Side-chain changes in a minibinder against the WbuC cupin domain

A tyrosine on a loop of the target, a WbuC-family cupin fold metalloprotein, sits in the middle of the site considered here. An alanine, a glutamine and a proline follow the same loop, with a leucine and a polar strand nearby. The binder is a 93-residue miniprotein that approaches this surface mainly with its strands. Every structure and outcome described is a computational prediction, and none comes from an experiment.

Target sequence: MKQITLSDMQQQSAAAAASPRLRAHRNLHPELTDPVQRLAIAMEPGTYVRPHRHPHTFELLLPLSGRFLVLHFDDEGKVLRRAILGEESRVLETEAGVWHAVLSLDPGGIIFEVKQGAYQPVSEQDSAAWAPAEGETSCAELMAWYATAQPGDDGKSAFIKK

Starting binder: GRTYFSSKESDDYYIYLPSSEKYYIIDKKTLEYKEVTKEEVKSKFDKFPELPKSEDDLPDNTKYAEEDDNYIFYEYEDENGNTVYPGFDAKKR

At the outset, binder Y4, Y33, E66 and Y85 surround target Y119, while binder R2, Y71 and F73 gather at target L32. Binder positions 64 to 69 run past target R21, H25, R26 and N27. Each candidate changes the binder and is compared with the incumbent, the best design up to that point. Its changes are carried forward only if it ranks higher.

1. Y4F leaves the ranking about level, and the starting design remains the incumbent. On the binder's first strand, phenylalanine lies against target Y119 and P121 as tyrosine did and also reaches Q120, while binder Y33 loses its hydrogen bond to the Y119 backbone. The ring appears to matter more here than the hydroxyl.

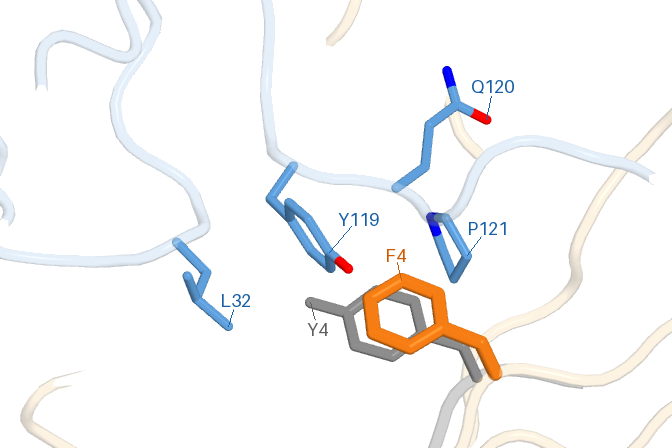
Y4F beside target L32, Y119, Q120 and P121, with the old side chain in gray, the new one in orange and target residues in blue. Dashes in these pictures mark polar contacts in a single prediction; the text follows the consensus of the predictions, so the two can differ.

2. With E66D+D69Y, the candidate ranks far lower. No reliable pose emerges, so only the old contacts can guide an explanation. Binder E66, on the fifth strand, rested against target H25 and Y119 and hydrogen-bonded to the latter, while loop residue D69 touched target R26. Aspartate may be too short for that bond, or tyrosine too bulky for the loop.

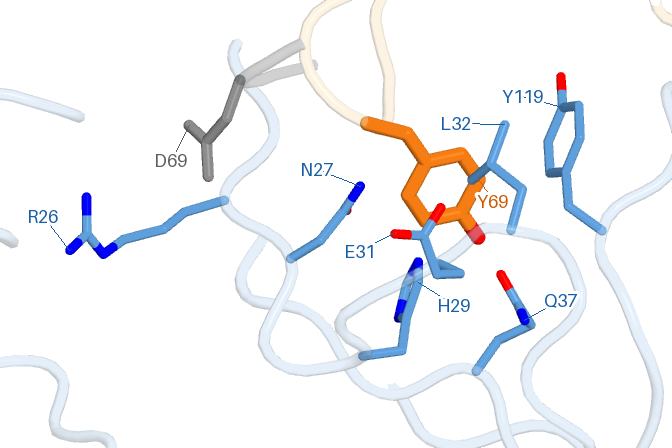
D69Y laid onto the incumbent's pose, near target R26, N27 and H29.

3. Y33F+Y64F weakens the modelled interaction. Both rings keep their partners: target T33 and A118 for binder position 33, on the fourth strand, and target R21 for position 64, on the fifth. F33 cannot hydrogen-bond to the target Y119 backbone, and binder Y4 takes up that role. The substitute bond may be a poorer one, although either missing hydroxyl could be responsible.

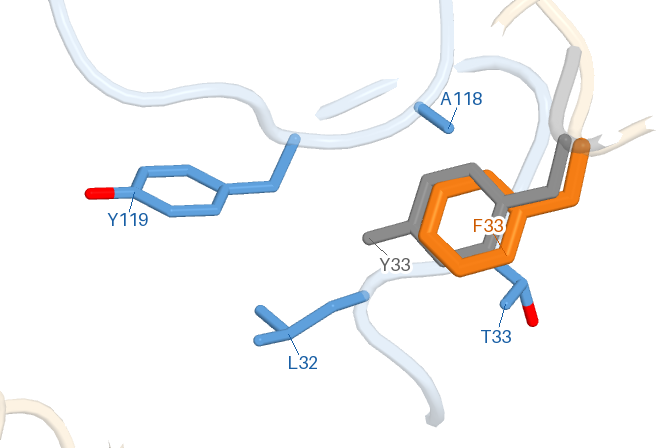
Y33F with target L32, T33, A118 and Y119.

4. The candidate carrying D11E+Y13E ranks much lower. Binder Y13, on the second strand, covered target P121 and S123, whereas glutamate only grazes Q120 and P121. In the binder's loop, E11 scarcely reaches target Q125, on which D11 rested. The pose shifts, and binder D69 leaves target R26. Replacing a ring with a charge beside proline plausibly costs nonpolar contact, and adds an acid near target D126.

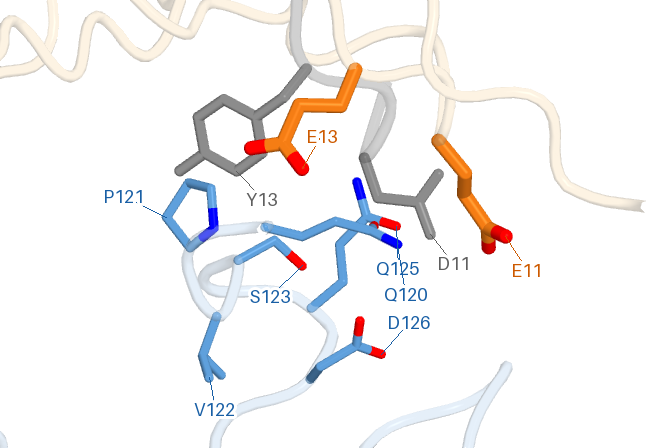
Y13E and D11E alongside target P121, S123, Q125 and D126.

5. E66A+D68N makes the modelled interaction far weaker, and the binder's placement becomes uncertain. Alanine lacks the reach and the carboxylate with which binder E66 engaged target H25 and Y119. Asparagine removes the charge of loop residue D68, which hydrogen-bonded to target N27. Position 66 is common to this candidate and the second, which casts suspicion on it without isolating it.

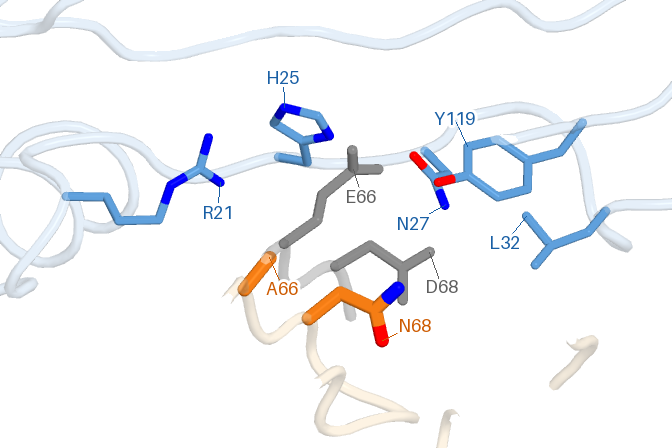
D68N and E66A laid onto the incumbent's pose, near target H25, N27 and Y119.

6. Y4R+A65E also ranks far below the incumbent, with no dependable pose. Arginine puts a flexible, charged chain where the binder had a ring against target Y119 and P121. Binder A65, on the fifth strand, bonded to target R21 through its backbone, which needs no particular side chain. Loss of the ring is a reasonable explanation, but the glutamate may contribute.

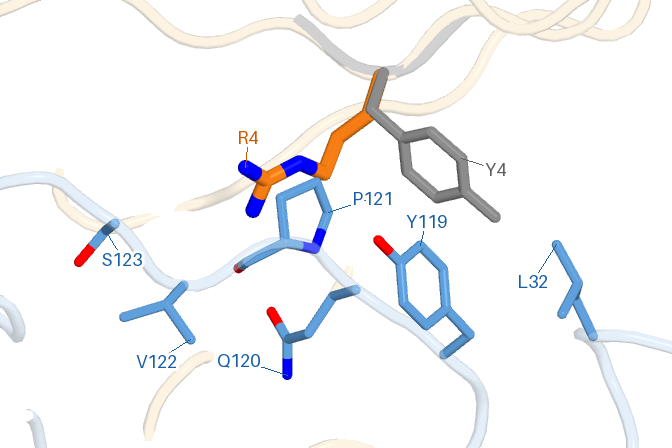
Y4R laid onto the incumbent's pose, near target L32, Y119 and P121.

7. Under Y85E alone, the modelled interaction weakens sharply. Binder Y85, on the seventh strand, hydrogen-bonded to target Y119 and lay against P121, and the candidate cannot be placed with confidence. Glutamate can accept hydrogen bonds, but it offers no flat surface to the proline and is costly to shield from water. This position probably needs its ring.

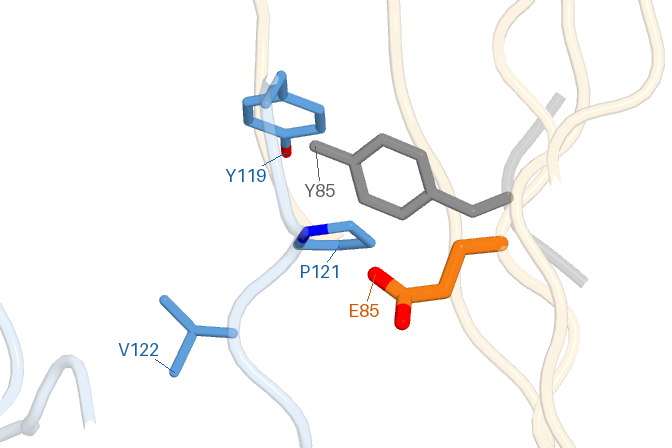
Y85E with target Y119, P121 and V122.

8. R2I ranks higher and becomes the incumbent. Both side chains at this first-strand position contact target L32, but isoleucine is wholly nonpolar and favors a strand conformation, so it may suit the leucine better. Elsewhere, binder D11 no longer sits close to the like charge of target D126, and binder F73 loses touch with L32.

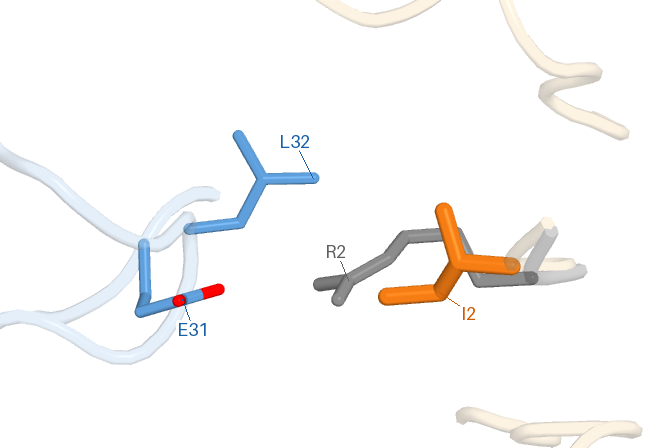
R2I next to target E31 and L32.

9. For A65D+Y85F, the modelled interaction is weaker. Binder D65 keeps the backbone bond to target R21 and adds a salt bridge. Binder E66 also pairs with R21, giving up its contact with target H25 and its hydrogen bond to Y119. F85 still covers target P121 but cannot bond to Y119. The new ion pairs seem not to repay the bonds lost around the target's tyrosine.

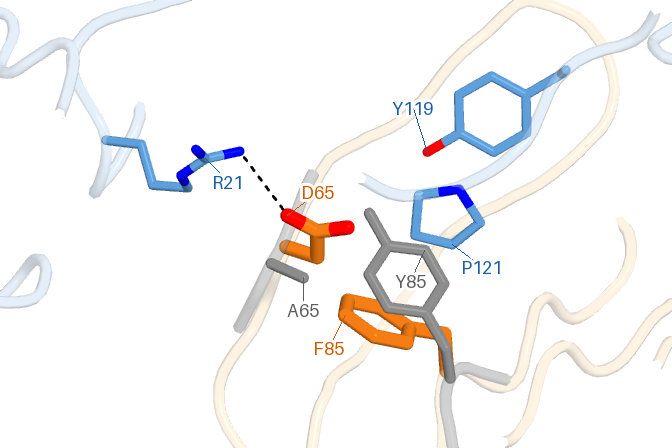
Y85F and A65D with target R21, Y119 and P121.

10. L17E+E32G strengthens the modelled interaction, and both changes join R2I in the incumbent. Binder position 17, on the second strand, has no persistent target contact before or after. On the fourth strand, binder E32 only brushed target P35 and A118, and glycine brushes A118. Binder F73 now meets target L32 and Y119, suggesting a small readjustment, but the changed residues' own contacts do not explain the gain.

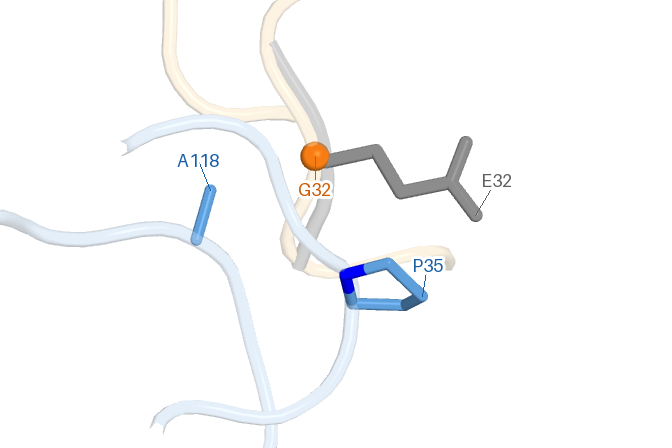
E32G near target P35 and A118.

11. Y33F+D68N ranks lower. As in the third candidate, binder F33 stays against target T33 and A118 while binder Y4 takes over the bond to the Y119 backbone. N68 leaves target N27 for H25, forfeiting a hydrogen bond. Binder I26 and F73 also part from target Q120 and L32, respectively. Both candidates with Y33F fall behind, which hints that the hydroxyl helps, though neither tests it alone.

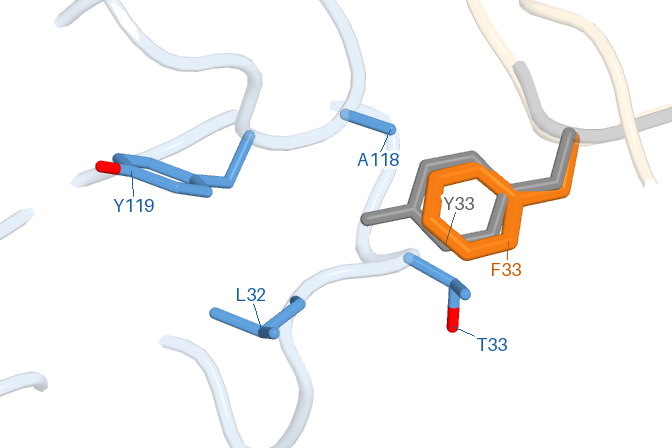
Y33F beside target T33, A118 and Y119.

12. With I26Y+Y33W, the modelled interaction is much weaker. On the binder's third strand, Y26 retains the contact with target Q120 and adds a hydrogen bond to the A118 backbone. W33 still bonds to the target Y119 backbone but moves from T33 and A118 to Q120. Meanwhile binder I2 leaves target L32, and binder E66 no longer rests on target H25 and Y119. The larger rings may displace more useful contacts than they create.

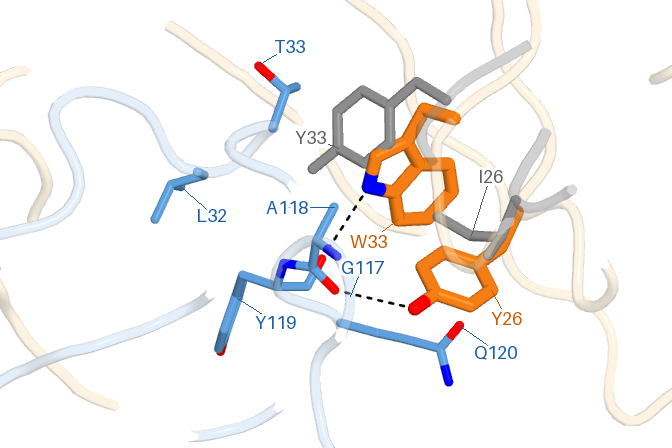
Y33W and I26Y around target T33, A118, Y119 and Q120.

13. The candidate with Y4F+Y13W ranks higher, and both changes pass into the incumbent. Binder F4 preserves the contacts with target Y119 and P121. W13 covers target P121 and S123 as tyrosine did, and adds a hydrogen bond to the P121 backbone, for which its indole NH is a natural donor. Since Y4F alone made little difference in the starting design, tryptophan is the likelier source of the gain, though it is never tested separately.

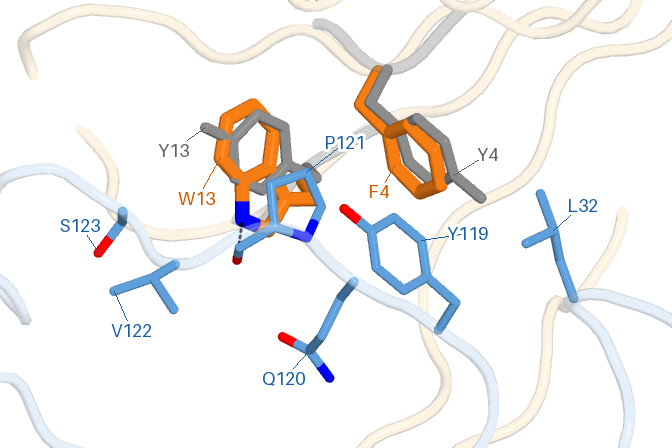
Y13W and Y4F with target Y119, P121 and S123.

14. D69Q+Y85R gives a weaker modelled interaction, in a shifted pose. In the incumbent, binder D69 touches target R26 and hydrogen-bonds to the N27 backbone, whereas Q69 bonds to target V122 and S127. R85 abandons target Y119 and P121 for P20, and binder F73 loses Y119 too. As with Y85E, a charged chain seems a poor substitute for the ring, although the glutamine may share responsibility.

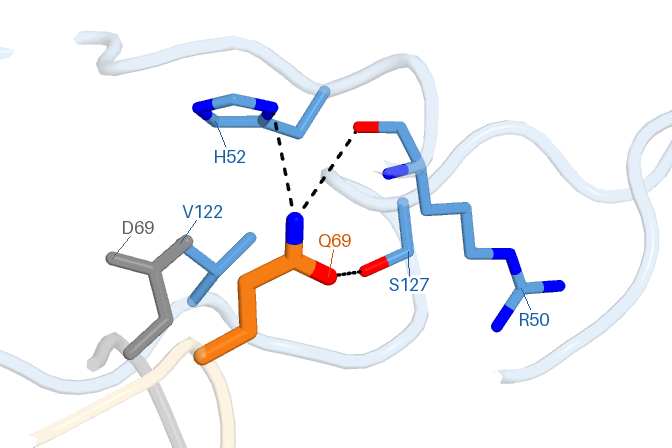
D69Q near target V122 and S127, with the incumbent binder laid onto the candidate's pose.

15. L31V places the candidate below the incumbent. Binder L31, on the fourth strand, contacts target H56, Q116 and G117 and forms a backbone-to-backbone hydrogen bond with A118. Valine keeps all of this except the contact with Q116, and the pose shifts. Leucine's extra length probably helps seat this edge of the binder.

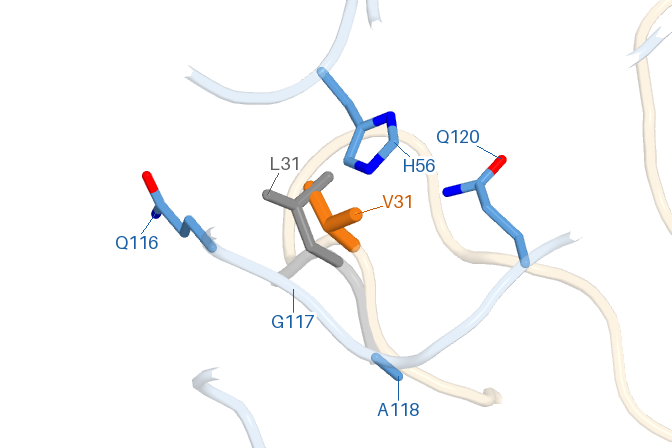
L31V among target H56, Q116, G117 and A118.

16. The modelled interaction weakens with F4Y+D69G. Restoring tyrosine at binder position 4 leaves the contacts with target Y119 and P121 intact. Glycine at 69 loses the contact with target R26 and the bond to the N27 backbone, and only skims H25 and N27. Given how similarly the two rings behave in the first candidate, the stripped and more flexible loop is the more plausible cause.

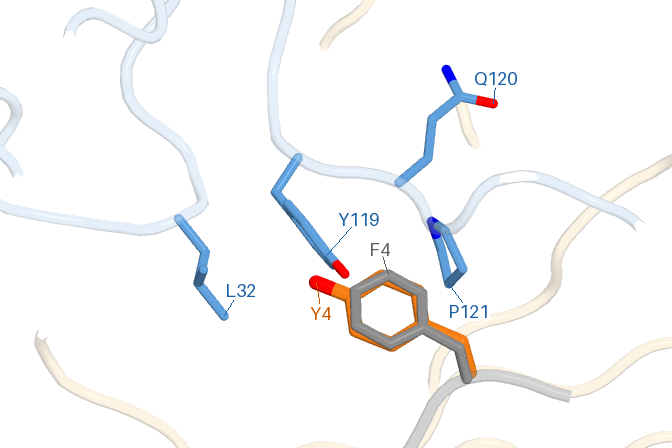
F4Y against target L32, Y119 and P121.

17. E66G on its own ranks far lower. Glycine makes only faint contact with target R21, leaving nothing of the glutamate's hold on H25 and Y119, and it may also loosen the binder's fifth strand. This isolates the importance of position 66. Together with the aspartate and alanine candidates, it suggests that both the length and the hydrogen-bonding tip of glutamate are needed.

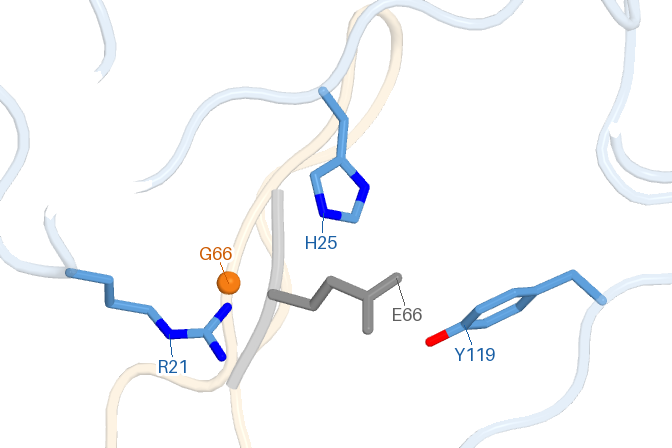
E66G with target R21, H25 and Y119.

18. F4W+I26Q greatly weakens the modelled interaction. Binder W4 keeps target Y119 and P121 and extends to L32, which binder I2 vacates. Q26 remains on target Q120 and adds a hydrogen bond to it. The contacts hardly account for so large a drop. Tryptophan may crowd out I2, or glutamine may support the binder's third strand less well than isoleucine.

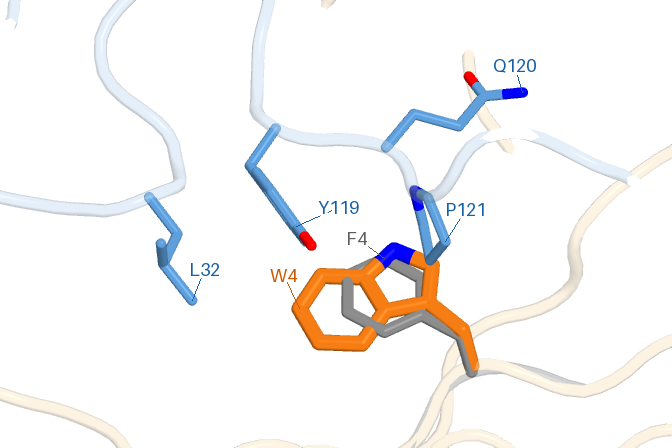
F4W beside target L32, Y119, Q120 and P121.

The best design overall is the thirteenth candidate, which carries R2I+Y4F+Y13W+L17E+E32G. It ranks far above the starting design, and its interface is predicted with confidence.

Final binder: GITFFSSKESDDWYIYEPSSEKYYIIDKKTLGYKEVTKEEVKSKFDKFPELPKSEDDLPDNTKYAEEDDNYIFYEYEDENGNTVYPGFDAKKR

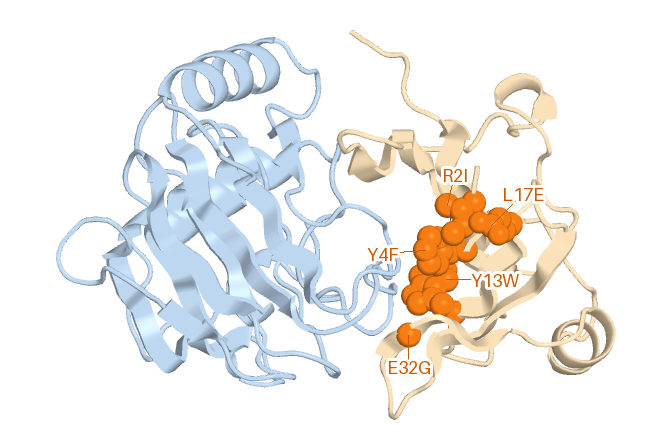
The whole final complex, with the target in pale blue, the binder in pale orange and the side chains that differ from the start as orange spheres.

The predictions favor a binder that surrounds target Y119 and P121 with aromatic rings and well-placed hydrogen bonds. The clearest preferences are for glutamate at binder position 66, reaching target H25 and Y119, and tyrosine at 85, bonding to Y119 while covering P121. Position 4 suits phenylalanine or tyrosine. On evidence from paired changes, position 13 suits tryptophan and position 33 tyrosine, each able to bond to the backbone of the target loop.

Around this center, the predictions favor isoleucine at binder position 2 against target L32, and leucine at 31, long enough to reach target Q116. Less certainly, they favor keeping binder I26 on target Q120, and binder D68 and D69 beside target R26 and N27. E17 and G32 are retained together, without a clear role at the interface.

They weigh against shortening binder positions 31 or 66, putting charges in place of the rings at 4, 13 or 85, and adding bulk at 4, 26 or 33, although several of these changes are seen only in pairs. A new salt bridge or hydrogen bond does not appear to improve predicted binding when it comes at the expense of the contacts at target Y119 and L32.